# A minibinder at the loops of an Hsp90 activator-like domain

The starting design was a 93-residue minibinder set against a Bacteroidota target, the Activator of Hsp90 ATPase homologue 1/2-like C-terminal domain-containing protein.

Target sequence: MFEKMSNQDFTLTLLVDRSPSEVFRVIKNVPGWWSGMHGEEFEGKWDNVNDEFSFTAAGGAHYNRQKLVELVPGKKIIWLVTESELSYIVDTDEWVGTQICFELFEEDNGTKIVFTHKGLTPEVECYGSCSVSWTDYLQQRLLKALSSN

Starting design: GAEEELREYLREARRAMEEAKRIPDLKERARHAIDFLKNNKPTQRPEKPRQAHLLSSLRFLAYSGAENLAEMSPEEINELLREFEEFIDAIEQ

Structure prediction before any mutation:
Amino acid sequence: MFEKMSNQDFTLTLLVDRSPSEVFRVIKNVPGWWSGMHGEEFEGKWDNVNDEFSFTAAGGAHYNRQKLVELVPGKKIIWLVTESELSYIVDTDEWVGTQICFELFEEDNGTKIVFTHKGLTPEVECYGSCSVSWTDYLQQRLLKALSSN
Amino acid sequence: GAEEELREYLREARRAMEEAKRIPDLKERARHAIDFLKNNKPTQRPEKPRQAHLLSSLRFLAYSGAENLAEMSPEEINELLREFEEFIDAIEQ
């Protein structure tokens, strides 16, 4: 029997005791949670659809540029990666065309956050390091930002 | 092919690690190892996903090490150098 290869996009689910509108505000403020681990620097805007920002981390090992392409208040935020230079891999532009997606669902006592990096699958070169980094940012930095008063 | 190129890269990486061990100054030792890993990569990605993932993690660690080296303690530097060798071993398995 031949086993089919998984091609599932990286995804992570978080459950928090904050309202969808509070979670939405925190996630939309990208430097507030996508920071504090690898000397991250940001340039640009993250307020309105078509806003763009750049992200640089780990002394230039990771550069990307993203465009905010969907914004549904309290429910959904999607960025499109338009530029990428991941200097630590062979295919440095691997993130281009992928999407960074947050979907928010109201639950009885809070919000379910579903993060998906569409196009980041086990077949891409950076999956090992990128999936670990996403997990660390989301479970450490985003959770901390949602706990701040 | 890609497998032979990866094997050659790993051989050169080990040589760089051994050269670093002969450098007395710990920060210069780490810089030597980091510089090899940052400045050299195979021209083809490893064919096996596991190897590709490990290599990208190794090289990312080198970039992160370069960013932080000035502020690292001797213990952190020694751990970084140990991790480089552990990644190289893992890729070869």
């Amino acid at each position: 029997m031949f086993e089919k290869m998984s091609n599932q996009d990286f995804t992570l689910t978080l459950l928090v005791d904050r309202s969808p509108s509070e979670v939405f505000r925190v996630i939309k403020n990208v430097p507030g949670w996508w920071s504090g681990m690898h000397g991250e620097e940001f340039e640009g805007k993250w307020d309105n659809v078509n806003d763009e920002f750049s992200f640089t981390a780990a002394g230039g090992a990771h550069y990307n540029r993203q465009k905010l392409v969907e914004l549904v208040p309290g429910k959904k935020i999607i960025w499109l990666v338009t530029e990428s230079e991941l200097s630590y891999i062979v295919d440095t532009d691997e993130w281009v065309g992928t999407q960074i997606c947050f979907e928010l669902f109201e639950e009885d006592n809070g919000t379910k956050i579903v993060f998906t990096h569409k196009g980041l699958t086990p077949e891409v070169e950076c999956y090992g390091s990128c999936s670990v980094s996403w997990t660390d940012y989301l479970q450490q930095r985003l959770l901390k930002a949602l706990s701040s008063n | 092919g890609a497998e032979e190129e990866l094997r050659e890269y790993l051989r050169e990486a080990r040589r760089a690690m051994e050269e670093a061990k002969r450098i007395p100054d710990l920060k210069e030792r780490a810089r030597h190892a980091i510089d090899f890993l940052k400045n050299n990569k195979p021209t083809q990605r490893p064919e096996k996903p596991r190897q590709a993932h490990l290599l990208s993690s190794l090289r990312f660690l080198a970039y992160s090490g370069a960013e932080n080296l000035a502020e690292m303690s001797p213990e952190e530097i020694n751990e970084l150098l140990r991790e480089f060798e552990e990644f190289i071993d893992a890729i070869e398995q």

The binder laid its third helix across a site made mostly of loops. Its H53 met the target around P122 and Y127, its S56, R59, F60 and Y63 gathered around target Y88, and its E67 reached target A58 and G59. From a binder loop, K41 and R45 flanked target V90. All structures and binding effects described here were computed, not measured.

## Step 1: H53->R + E67->K

Binder H53 hydrogen-bonded to the target backbone at P122 and V124 and rested against Y127 and G128, while binder E67 touched target A58 and bonded to the G59 backbone. With both replaced, the binder was predicted to bind far less strongly, and the starting design remained the incumbent.

R53 kept only target P122 and Y127, and K67 only A58. The lost backbone bonds may explain the decline, though neither replacement was tested alone.

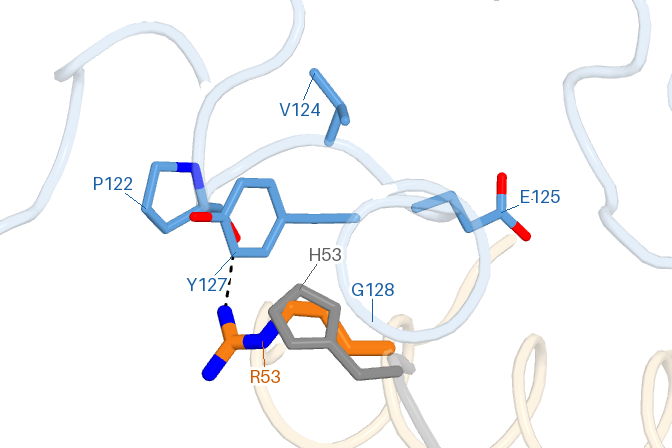
H53->R, with the old side chain in gray, the new in orange, and target P122, V124, Y127 and G128 in blue. Only one of the repeated predictions is pictured each time, with dashes for its possible hydrogen bonds; the text follows the consensus of the predictions, so the two can differ.

## Step 2: R45->N + R59->Q

Binder R45 lay against target V90 and E125 and bonded to the E123 backbone; binder R59 bonded to the target backbone at S87 and Y88. With these replacements in place, modelled binding was worse, and the incumbent stood.

N45 still touched target V90 and E125, and Q59 touched Y88, but the arginines' hydrogen bonds were gone. The shorter, neutral amides probably lacked the reach or charge to substitute.

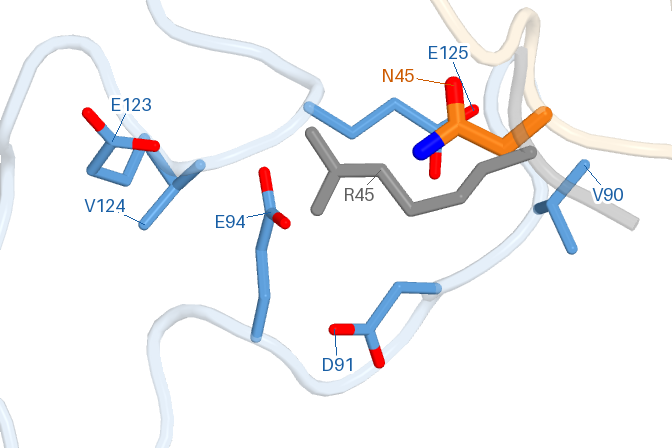
R45->N beside target V90, E123 and E125.

## Step 3: E67->Y

This replacement changed only the helix 3 glutamate that met target A58 and the G59 backbone. In the E67->Y variant, the predicted interaction was strengthened, making it the new incumbent.

Y67 gave up the hydrogen bond but spread over target G39, A58 and G59. Such small residues leave backbone exposed, which plausibly suited a flat ring better than a carboxylate. Contacts also shifted elsewhere, with binder K41 gaining a bond to the target S87 backbone as R59 lost its own.

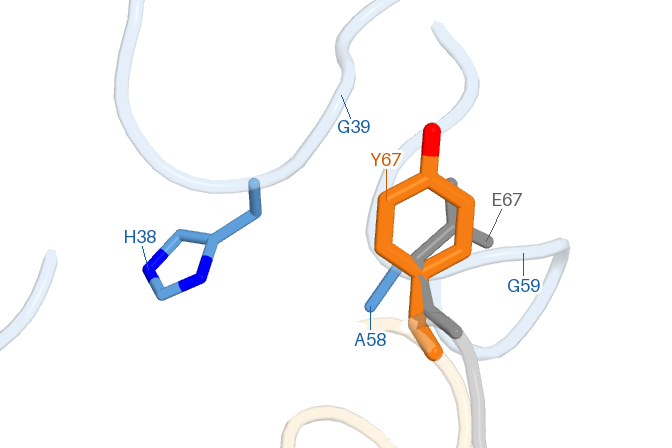
E67->Y beside target H38, G39, A58 and G59.

## Step 4: Y63->F + Y67->A

Binder Y63 rested on target A61 and Y88, and Y67 covered the glycine-rich patch. The computed effect of replacing both was to reduce binding, so the incumbent kept its tyrosines.

F63 retained its predecessor's partners and added target S87, whereas A67 only grazed G59. Removal of the ring at 67 was therefore the likelier cause.

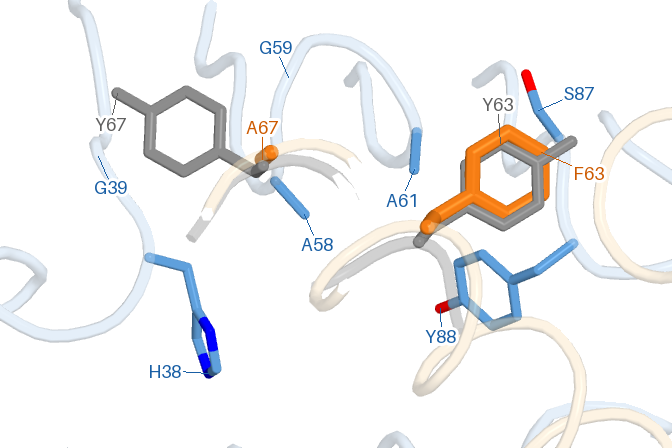
Y63->F + Y67->A among target G39, A58, G59, A61 and Y88.

## Step 5: K41->I + R45->T

In the binder loop, K41 bonded to the target backbone at S87 and I89, and R45 at E123. Edited at both positions, the binder was expected to bind much less strongly, and the pair was dropped.

I41 touched target I89 and V90 without hydrogen bonding, and T45 bonded to E125 but no longer reached E123 or V90. Removing positive charges and backbone bonds beside an acidic stretch of the target probably outweighed the new contacts.

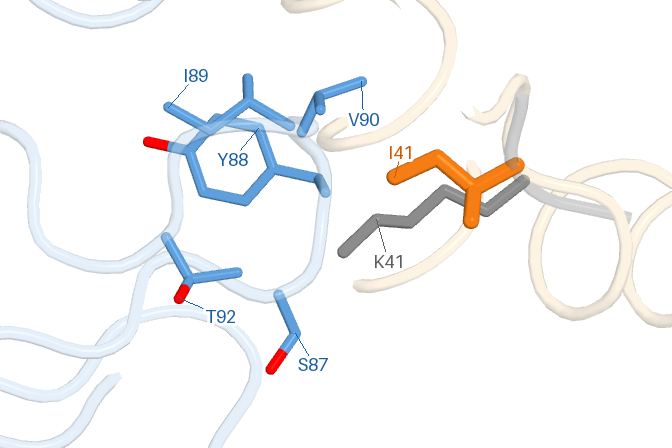
K41->I beside target S87, I89 and V90.

## Step 6: P42->F + R45->Y

Binder P42 only brushed target V90, while its loop neighbour R45 engaged V90, E123 and E125. With aromatics at both positions, the binder was predicted to bind worse, and the incumbent stayed.

F42 remained marginal. Y45 lay against target I89, V90 and E125 and bonded to the Y88 backbone, but binder K41 lost its hold on target S87 and I89. The rings may have disturbed the loop's fit, besides costing it a charge.

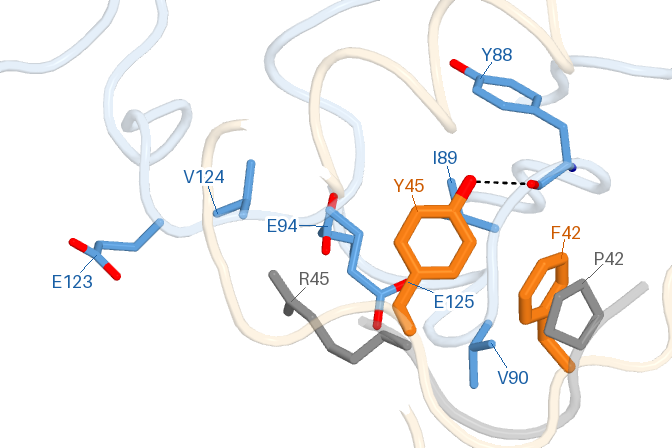
P42->F + R45->Y near target Y88, I89, V90 and E125.

## Step 7: F60->I

From helix 3, binder F60 contacted target H38, A58, Y88 and S129. In the F60->I variant, the modelled interaction was weakened, so phenylalanine was retained.

I60 reached only target Y88. A shorter, branched side chain apparently could not span the space as the ring had, despite being hydrophobic.

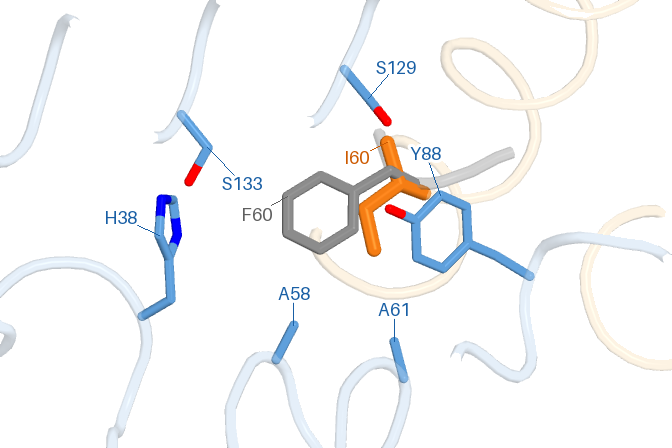
F60->I among target H38, A58, Y88 and S129.

## Step 8: R59->A + F60->V

Both binder residues leaned on target Y88, with R59 also bonding to its backbone and F60 extending to target H38, A58 and S129. Relative to the incumbent, the predicted effect was a large reduction in binding, and neither replacement was kept.

The variant could not be placed reliably on the target, so no new contacts could be assigned. Shrinking adjacent central side chains may have removed too much of the binding surface.

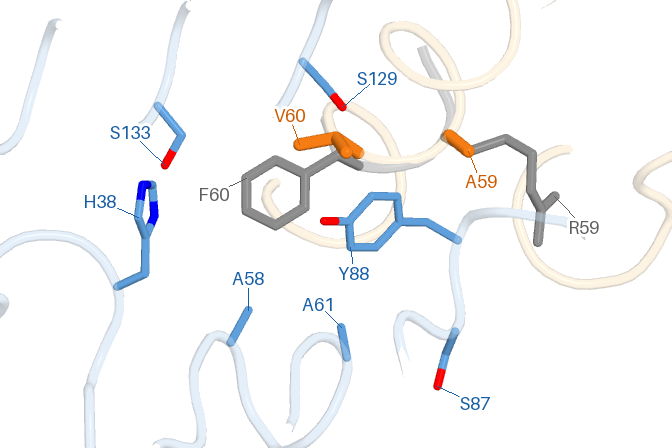
R59->A + F60->V with target H38, A58, Y88 and S129.

## Step 9: R45->K

This step exchanged the binder arginine at target V90, E123 and E125 for the other long, basic residue. So edited, the binder was expected to bind about as strongly, and the incumbent was unchanged.

K45 stayed against target V90 and E125 and traded the E123 backbone bond for a salt bridge with D91. This suggested that a long, positive side chain mattered more than its exact polar partner.

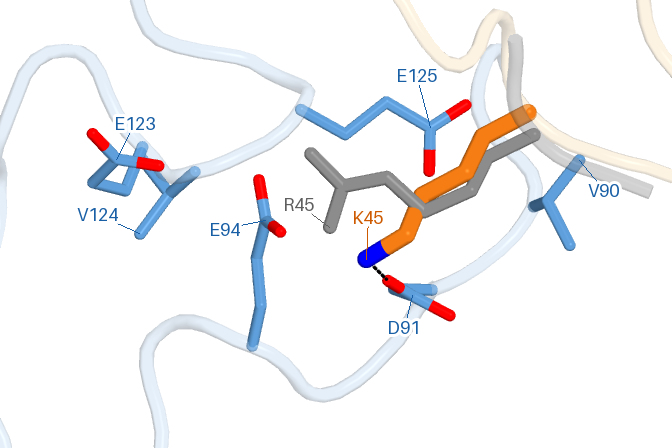
R45->K beside target V90, D91, E123 and E125.

## Step 10: R59->Y + F60->W

Binder R59 held target Y88 by packing and a backbone bond, while F60 lay among target H38, A58, Y88 and S129. With tyrosine and tryptophan in place, computed binding was about the same, and the incumbent remained.

Y59 still touched target Y88, W60 added target H62 to the existing partners, and binder N68 bonded to target H38. These gains may have offset the backbone bonds lost from binder positions 41 and 59.

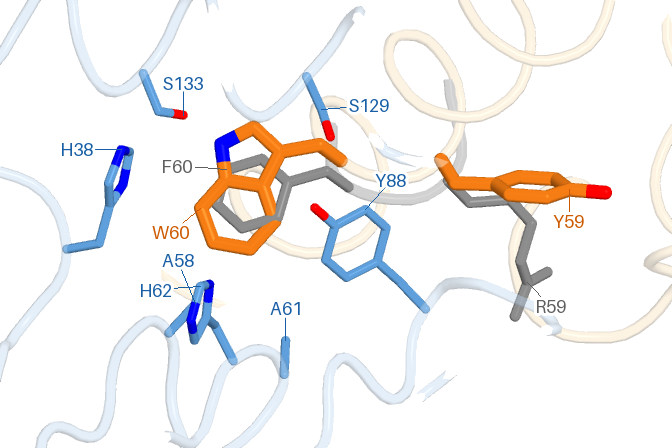
R59->Y + F60->W among target H38, H62, Y88 and S129.

## Step 11: S56->A + S64->V

On helix 3, S56 touched target Y88 and bonded to the E125 backbone, and S64 bonded to target H38. In this variant, the predicted interaction was strengthened, and both replacements joined Y67 in the incumbent.

The serines' hydrogen bonds disappeared, leaving A56 against target Y88 and V64 against H38, while binder H53 regained its bond to the target V124 backbone. Nonpolar groups are cheaper to bury than hydroxyls, and alanine favors helices; either could have helped, but the replacements' contributions were not separated.

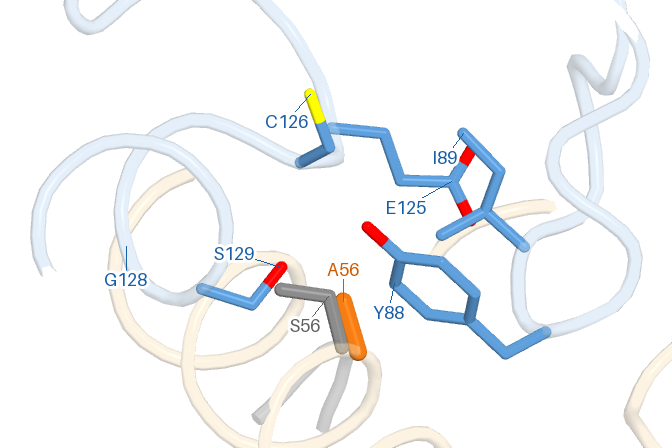
S56->A beside target Y88, E125 and S129.

## Step 12: R45->K + Y63->F

Binder R45 still met target V90, E123 and E125, and Y63 now lay on target A61, S87 and Y88. Replacing both did essentially nothing to modelled binding, so the incumbent was retained.

K45 again formed a salt bridge with target D91, and F63 kept the same neighbours. The tyrosine hydroxyl at 63 thus appeared dispensable.

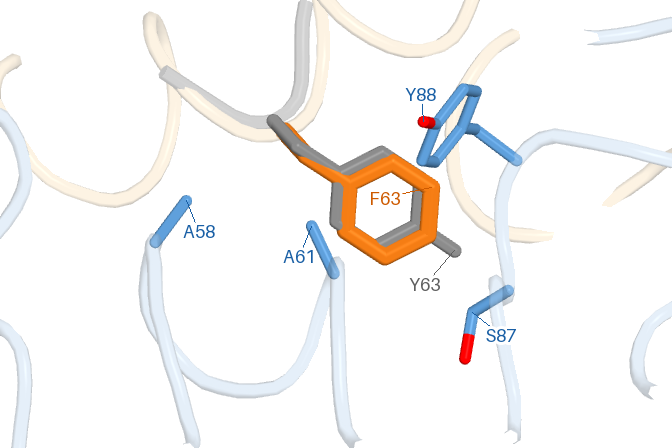
Y63->F beside target A61, S87 and Y88.

## Step 13: F60->T

In this incumbent, binder F60 rested against target A61 and Y88. Given threonine there, the binder was predicted to bind less strongly, and the replacement was set aside.

T60 kept target Y88 and bonded to S129 but lost A61, while binder A56 parted from target Y88. As with isoleucine, the missing aromatic surface was the likely cost, and a new hydrogen bond did not repay it.

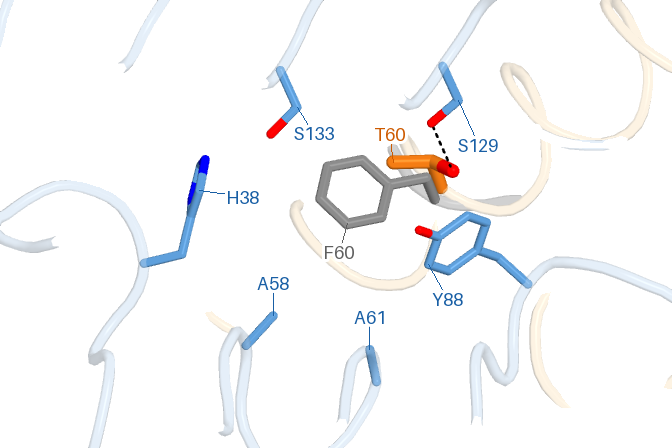
F60->T among target A61, Y88 and S129.

## Step 14: Q44->E + R45->M

Binder Q44 made only glancing contact with target V90, next to R45 and its bond to the target E123 backbone. With these loop replacements in place, computed binding was far worse, and the incumbent stood.

No dependable bound arrangement emerged, leaving no contacts to interpret. Adding a negative charge while removing a positive one near target D91, E123 and E125 plausibly caused repulsion.

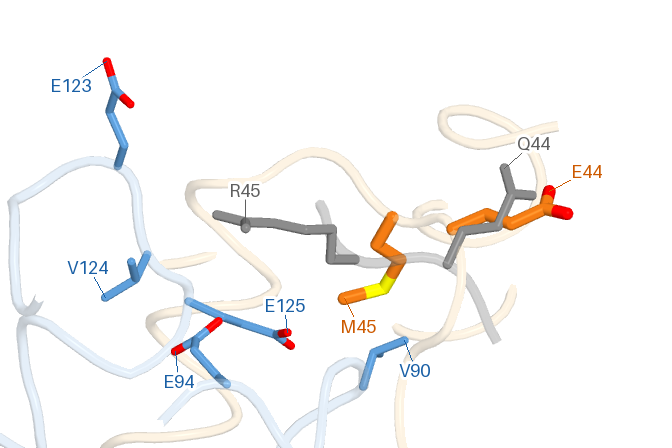
Q44->E + R45->M, laid onto the earlier design's pose, near target V90, E123 and E125.

## Step 15: A56->W

Binder A56 presented only a methyl group to target Y88. In the A56->W variant, the predicted interaction was greatly weakened, and alanine stayed.

W56 touched target Y88, I89, V90 and E125, while binder R45 lost contact with V90. The broader contact did not explain the result; the bulky indole may have crowded a place where the helix approached the target closely.

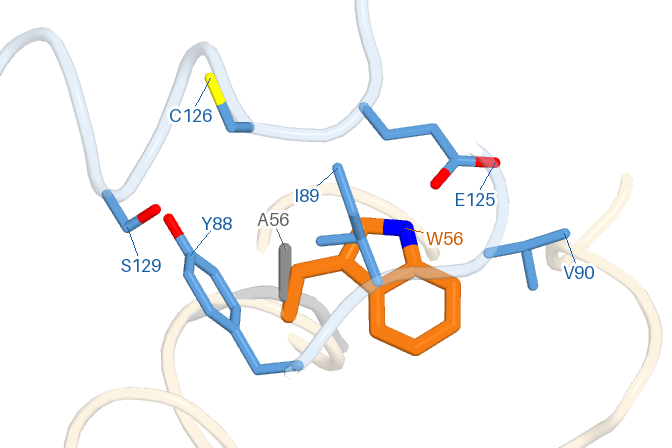
A56->W among target Y88, I89, V90 and E125.

## The final design and what the target favored

The best design carried S56->A + S64->V + E67->Y. It was predicted to bind far better than the start, and its interface was modelled with confidence.

Final design: GAEEELREYLREARRAMEEAKRIPDLKERARHAIDFLKNNKPTQRPEKPRQAHLLASLRFLAYVGAYNLAEMSPEEINELLREFEEFIDAIEQ

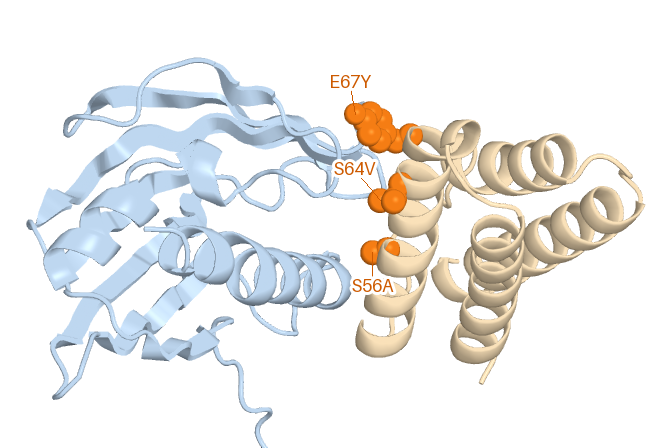
The final complex, with the target pale blue, the binder pale orange and the side chains changed from the start as orange spheres.

The predictions favored a binder helix built around target Y88: a small residue at 56, a large aromatic at 60, and tyrosine or phenylalanine at 63. They also favored tyrosine at 67, over target G39 and A58, and valine at 64 against target H38, tested only alongside alanine at 56. Binder K41, H53 and R59 supplied hydrogen bonds to the target backbone, although tyrosine at 59 was tolerated together with tryptophan at 60. Position 45 did best with arginine or lysine facing the target's acidic residues.

The changes to avoid, on these predictions, were great bulk at 56, smaller nonaromatic residues at 60, and combinations that removed the ring at 67, put long basic residues at both 53 and 67, or stripped positive charge from the binder loop.